# Substitutions in a minibinder against a DUF3846 protein

The target is a DUF3846 domain-containing protein from Eubacteriales.

Target sequence: MTRCILIEPHKDAQIIFLEDTTYKTILSIIKGMIGRTPVAGMPNFYILADDEFLYKEGLEFNRRLDNYLFYGTLLVVNEDPDDPEAEGYISLTDEQVEWTMQNLGKAPDPSETPTEQEKMDYLKGAVSFYSF

Starting binder: GKVTAVTVRIQGKEPIEREDVRAVLDKAEEYVGDEVDLDELAEELEKALENAPDPDKRFRFVKDKVSNPDSVRRFPHRRGDSEIELSVYKDDN

In silico complex, binder last:
Amino acid sequence: MTRCILIEPHKDAQIIFLEDTTYKTILSIIKGMIGRTPVAGMPNFYILADDEFLYKEGLEFNRRLDNYLFYGTLLVVNEDPDDPEAEGYISLTDEQVEWTMQNLGKAPDPSETPTEQEKMDYLKGAVSFYSF
Amino acid sequence: GKVTAVTVRIQGKEPIEREDVRAVLDKAEEYVGDEVDLDELAEELEKALENAPDPDKRFRFVKDKVSNPDSVRRFPHRRGDSEIELSVYKDDN
Repeated sequence: MTRCILIEPHKDAQIIFLEDTTYKTILSIIKGMIGRTPVAGMPNFYILADDEFLYKEGLEFNRRLDNYLFYGTLLVVNEDPDDPEAEGYISLTDEQVEWTMQNLGKAPDPSETPTEQEKMDYLKGAVSFYSF
Repeated sequence: GKVTAVTVRIQGKEPIEREDVRAVLDKAEEYVGDEVDLDELAEELEKALENAPDPDKRFRFVKDKVSNPDSVRRFPHRRGDSEIELSVYKDDN
């Protein structure tokens, strides 16, 4: 069992325990291309989210952190510093859980939802190339 | 498994330099083998960085995207509070 934090739009953050943290298990939670956002000063700590929120309808605003906007379901995870080649993650430390609850714990007020213009301004800096 | 997609993410306020691009691609070299032309990818990323003047921008580059990969392997590289990360997606086949 691996301790993670699940953050769904409009809900407070919840401590959850996953049987495994393989790519397919996390994909079943995020339901999209899984991107990772690091946090300054927090080694091995990542916020996982659907990396394609730009291109999808129906992903709701979830959280702000510094200059980041997060949409859709979030999963907060800890990467094993001793085995970065491992496919999965290890349990969040107590410090990582505390940080997450302090900074991402409470669902934002509906008035904090970004406007469409603010969302578009946030996305102007993104550059994406696809080859197929 | 077969490589089905490669993404590169740049996040943070400190500039990512050409040497950081090469460092992250060097980490992935053995894992991708000859399925990805890493020299070509490096040149494409370096050109994209030259044309992206705002260091605060989130930068994303996706090569050879295919739907429904079976796994991902990630290769992060930090410069101060910024990170460049290459992610390699594979099928089980």

All structures and outcomes here are computed, and none has been confirmed by experiment.

## Contacts with target Tyr23, Lys24 and Ser131

Variant 1 carries K63H, D70N and Y89H, and is predicted to fall behind the starting design, which remains the reference. Neutral Asn70 gives up the salt bridge from binder Asp70 to target Lys24. Binder Tyr89 packs on target Tyr23 and Met33 and hydrogen-bonds to the Ile34 backbone, whereas the smaller histidine only grazes them. His63 gains target Phe132, apparently too little to compensate.

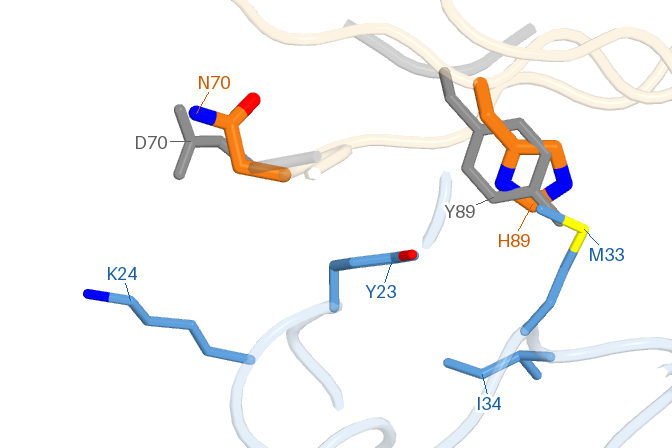
Y89H and D70N, with old side chains in gray, new ones in orange, and target Tyr23, Lys24, Met33 and Ile34 in blue. In every panel, a dashed line is a polar contact in that particular model; a bond that most other predictions lack is treated as absent in the text.

With D56S, F61Y and D64N, variant 2 shows a rise in predicted affinity and becomes the reference. Tyr61, on the binder's second strand, keeps the ring contact with target Phe129 and also reaches Ser131, a plausible source of the gain. Asn64 retains the backbone hydrogen bond to target Ser131, and loop position 56 has no lasting contact in either form.

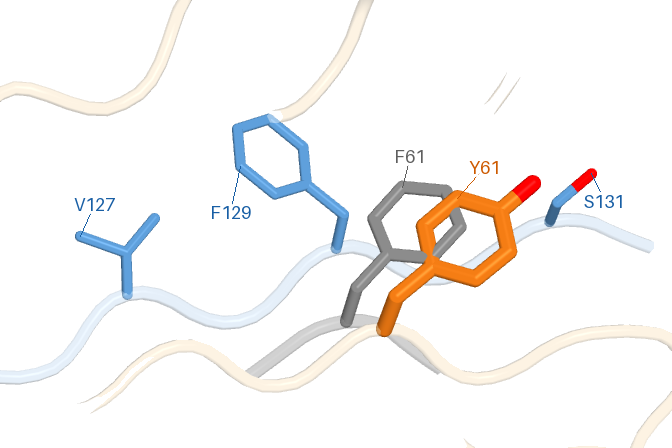
F61Y beside target Val127, Phe129 and Ser131.

## The binder's strands and loops

The binder with R9Y, R58K and E83A underperforms the reference in the prediction. Tyr9 still hydrogen-bonds to target Asp51 but cannot form arginine's salt bridge. Lys58 keeps the charge and the backbone pairing with target Val127, yet loses Tyr122 and Ala126, suggesting that arginine's broad guanidinium group matters. Ala83 cannot hydrogen-bond to target Tyr46 as glutamate does.

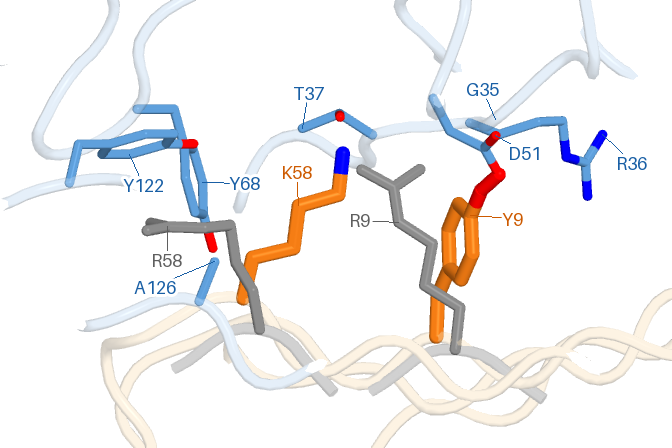
R58K and R9Y near target Arg36, Asp51, Tyr68 and Tyr122.

One would expect variant 4, with A52I, F59Q and N64D, to bind more weakly than the reference. Polar Gln59 gives up the packing of binder Phe59 on target Phe129, and Ile52 makes no stable contact. Asp64 loses the backbone bond to target Ser131, but aspartate makes that bond in the starting design, so the lost aromatic packing is the likelier cause.

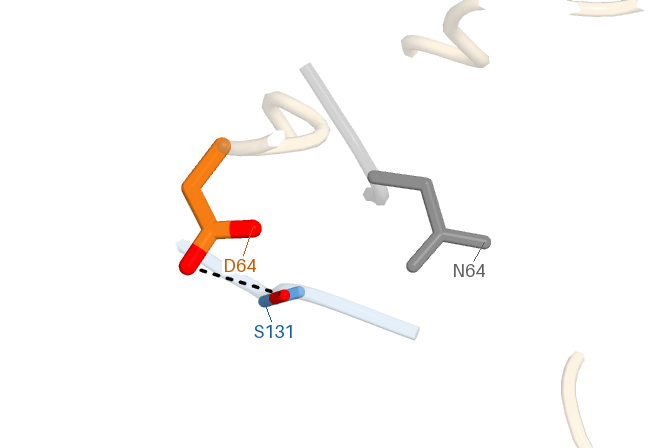
N64D at target Ser131, with the old binder overlaid on the new pose.

After D54T, D70Y and R78I, the binder likely binds much more loosely, and its pose shifts. Tyr70 trades the salt bridge with target Lys24 for packing on Tyr23. Ile78 loses arginine's faint contacts around target Pro38 and Tyr46, while position 54 stays out of contact. Removing two charged side chains may allow the shift, which also breaks hydrogen bonds from binder Gln11 and Arg58.

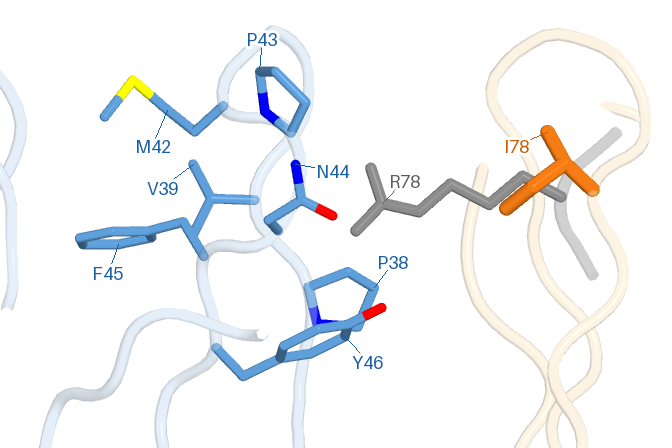
R78I near target Pro38, Asn44, Phe45 and Tyr46.

The computed verdict on K65L, R78E and E83P is greatly reduced binding, again in a shifted pose. Leu65 cannot replace lysine's salt bridge with target Glu52, and Glu78 finds no partner. Pro83 loses the hydrogen bond to target Tyr46 and, lacking a backbone NH, may also disturb the binder's fourth strand.

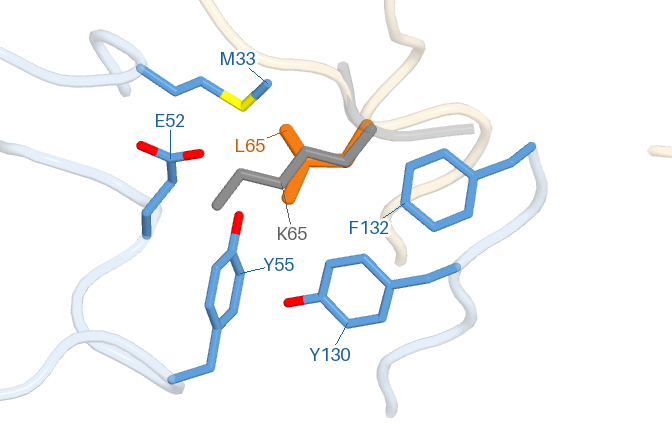
K65L near target Glu52, Tyr130 and Phe132, with the old binder overlaid on the new pose.

## Around target Met33, Val127 and Tyr23

If A5M, G33K and A52Y are tested together, the variant should come out ahead, so it becomes the reference. Two alanines with little or no contact give way to longer side chains: Met5 on the first strand packs on target Met33, and loop residue Tyr52 on target Val127. Both plausibly bury more nonpolar surface, though their shares cannot be separated. Binder Lys33 makes no persistent contact.

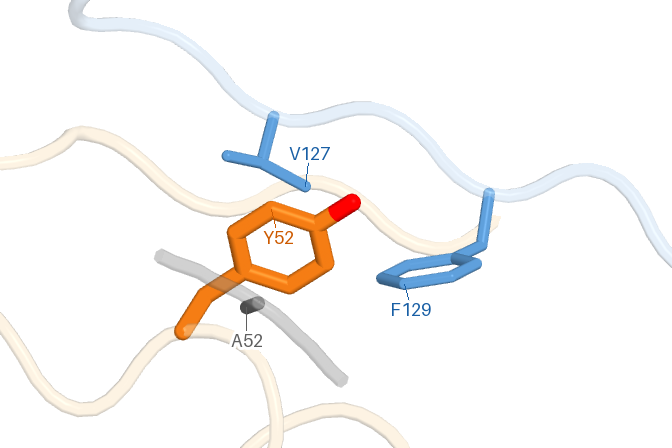
A52Y beside target Val127 and Phe129.

For P69R with E85D, predicted affinity is about flat, and the reference stays. Arg69 packs on target Tyr23 as proline does, but loses a backbone hydrogen bond to Lys24. Binder Asp85 preserves the salt bridge with target Arg36, so a shorter acid seems adequate. Gains and losses elsewhere appear to cancel.

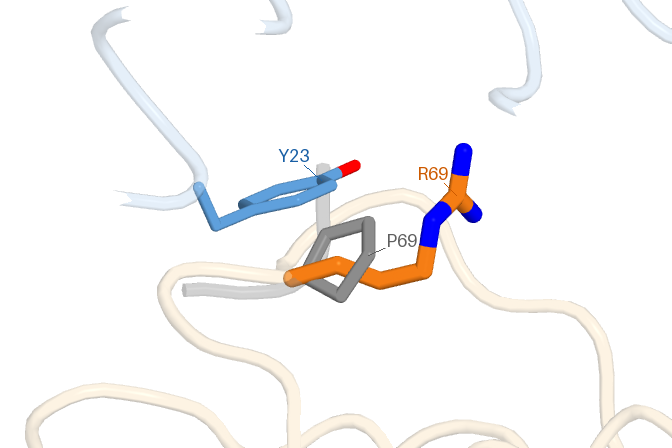
P69R against target Tyr23.

The binder with K57T, N68K and V72F is predicted to underperform the reference by a wide margin. Loop residue 57 moves its packing from target Gly125 to Val127, position 68 remains out of contact, and Phe72 keeps target Tyr23 while adding Glu87. Binder Arg74 loses its hydrogen bond to the target Ile34 backbone, but these changes do not clearly explain so large a drop.

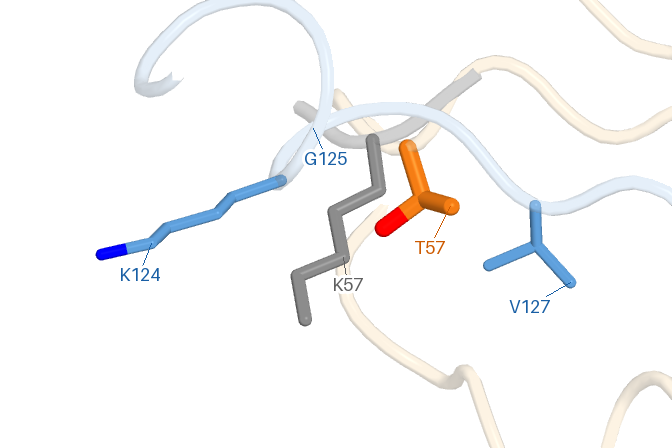
K57T near target Lys124, Gly125 and Val127.

## The second strand and its neighbours

One would expect R58Y, Y61Q and R73A to weaken binding greatly, and the modelled pose shifts. Binder Arg58 packs on target Tyr68, Tyr122 and Ala126 and pairs with the backbone at Gly125 and Val127; tyrosine only brushes the last two. Gln61 abandons target Phe129 and Ser131, and Ala73 loses its hold on target Pro84 and Glu85. Any of these losses could contribute.

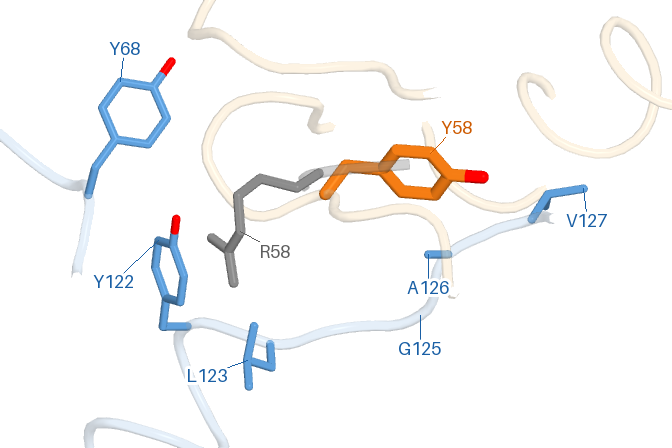
R58Y among target Tyr68, Tyr122, Gly125 and Val127.

After A48W, V62L and V72N, binding is likely far looser, and the binder cannot be placed reliably. In the reference, helix residue Ala48 meets target Phe129, Val72 meets target Tyr23, and Val62 packs on target Met33 and Tyr130 while pairing with the backbone. Tryptophan may be too bulky, leucine less suited to a strand, or asparagine too polar, but there are no new contacts to judge by.

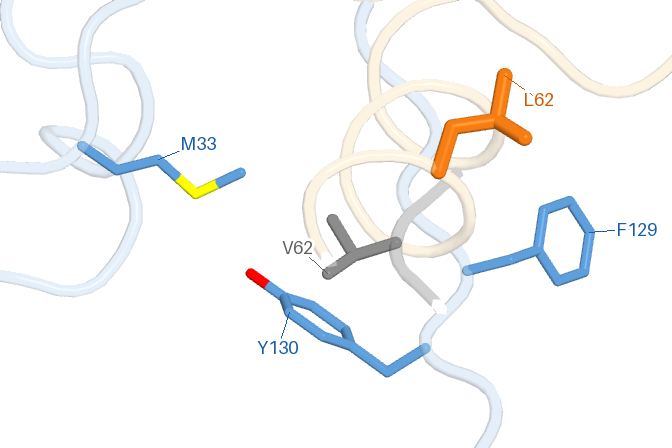
V62L near target Met33, Phe129 and Tyr130, with the variant overlaid on the earlier design's pose.

The predicted verdict on R58H, R78I and E85F is sharply reduced binding, with no dependable pose. Histidine lacks the reach of binder Arg58, and phenylalanine cannot form the salt bridge from binder Glu85 to target Arg36. Both probably matter more than the light contacts of binder Arg78.

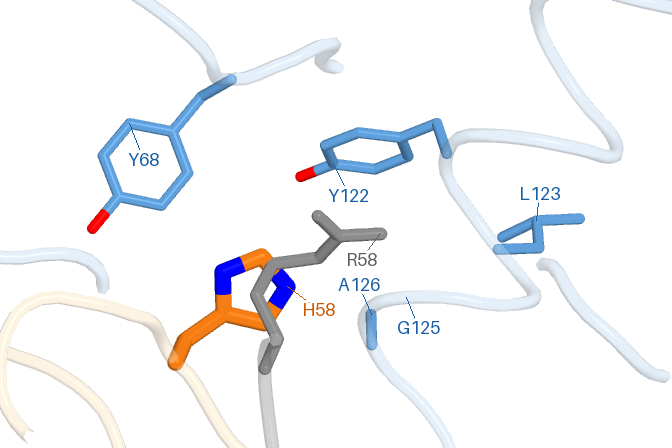
R58H near target Tyr68, Tyr122 and Ala126.

If R58L and R74Y are tested, the variant should land far behind the reference; its placement is also uncertain. Leucine has no polar group to offer the target backbone at Tyr122. Tyr74 removes a like-charge pairing with target Arg36, but also the arginine that hydrogen-bonds to the target Ile34 backbone. Every replacement of binder Arg58 so far accompanies a predicted loss, though never as a lone substitution.

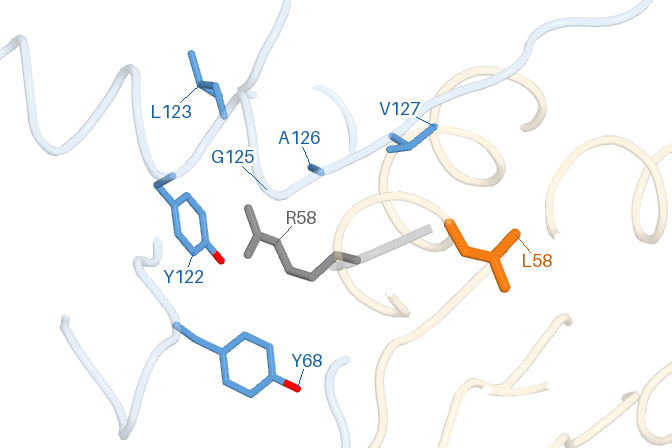
R58L near target Tyr68, Tyr122 and Val127, with the variant overlaid on the earlier design's pose.

## Around target Tyr46, Phe129 and Asp51

With F59I and P76K, predicted affinity goes up, and variant 14 becomes the reference. Ile59 still packs on target Phe129, so a ring seems unnecessary there. On the third strand, where proline makes only glancing contact, Lys76 hydrogen-bonds to target Tyr46 and forms a salt bridge with Glu79. These bonds may outweigh its closeness to the positive target Arg36.

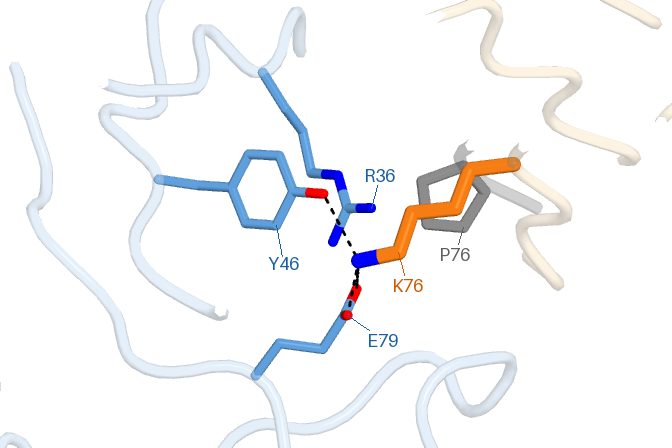
P76K among target Arg36, Tyr46 and Glu79.

The binder with E44K, S67G and L86M roughly matches the reference in the prediction and is not carried forward. Helix residue Lys44 adds a hydrogen bond to target Ser131, Gly67 drops a faint contact with target Leu27, and position 86 stays clear. Binder Lys65 loses its salt bridge with target Glu52, perhaps offsetting the gain.

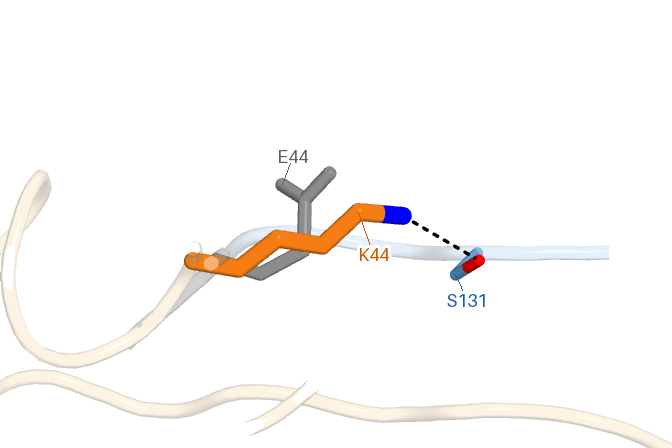
E44K beside target Ser131.

One would expect I59E, R60N and R74W to leave binding far weaker than in the reference. Charged Glu59 no longer packs on target Phe129. Asn60 forfeits arginine's salt bridges with target Asp51 and Glu52, its hydrogen bond to Tyr130 and its backbone pairing with Val127 and Phe129. Trp74 keeps its contacts with target Arg36 and Glu85, which points to the second strand as the likely cause.

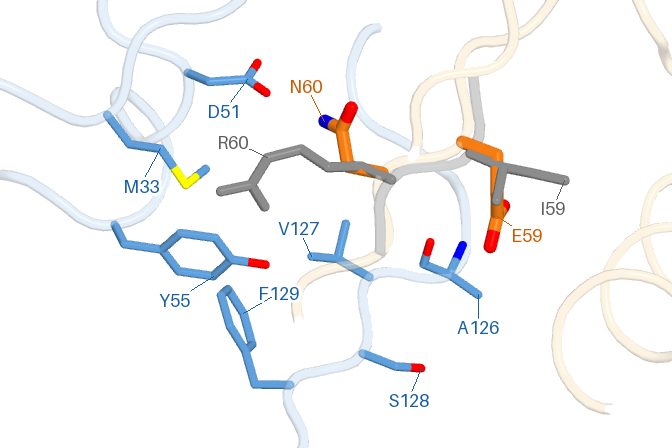
R60N and I59E near target Asp51, Val127, Ser128 and Phe129.

## What the target wants

The best design is variant 14, which carries A5M, G33K, A52Y, D56S, F59I, F61Y, D64N and P76K. It is predicted to bind far better than the start, with a confidently modelled interface.

Final binder: GKVTMVTVRIQGKEPIEREDVRAVLDKAEEYVKDEVDLDELAEELEKALENYPDPSKRIRYVKNKVSNPDSVRRFKHRRGDSEIELSVYKDDN

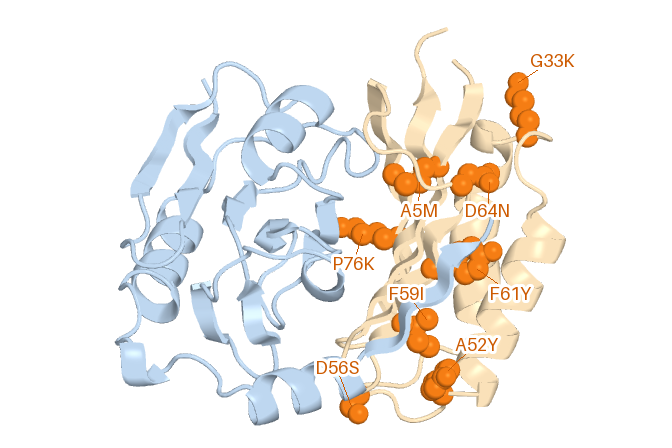
The whole final complex, with the target in pale blue, the binder in pale orange and side chains that differ from the start as orange spheres.

The predictions favor a binder whose residues 58 to 64 pair with the target backbone from Gly125 to Ser131. Along that stretch they favor arginine at 58, reaching target Tyr68 and Tyr122, and arginine at 60, facing target Asp51 and Glu52. Target Phe129 is best covered by a hydrophobic residue at 59 and an aromatic one at 61. Binder Met5 and Val62 pack on target Met33, binder Tyr52 on Val127, and binder Val72 and Tyr89 on Tyr23.

Around this core, the predictions favor complementary polar groups: binder Arg9 for target Asp51, Asp70 for target Lys24, Lys76 for target Glu79, Glu83 for target Tyr46, and either acid at 85 for target Arg36. They argue against replacing binder Arg58 or Arg60, putting glutamine or glutamate at 59, and trading salt bridges for uncharged side chains. Since every variant combines substitutions, each of these preferences is an inference.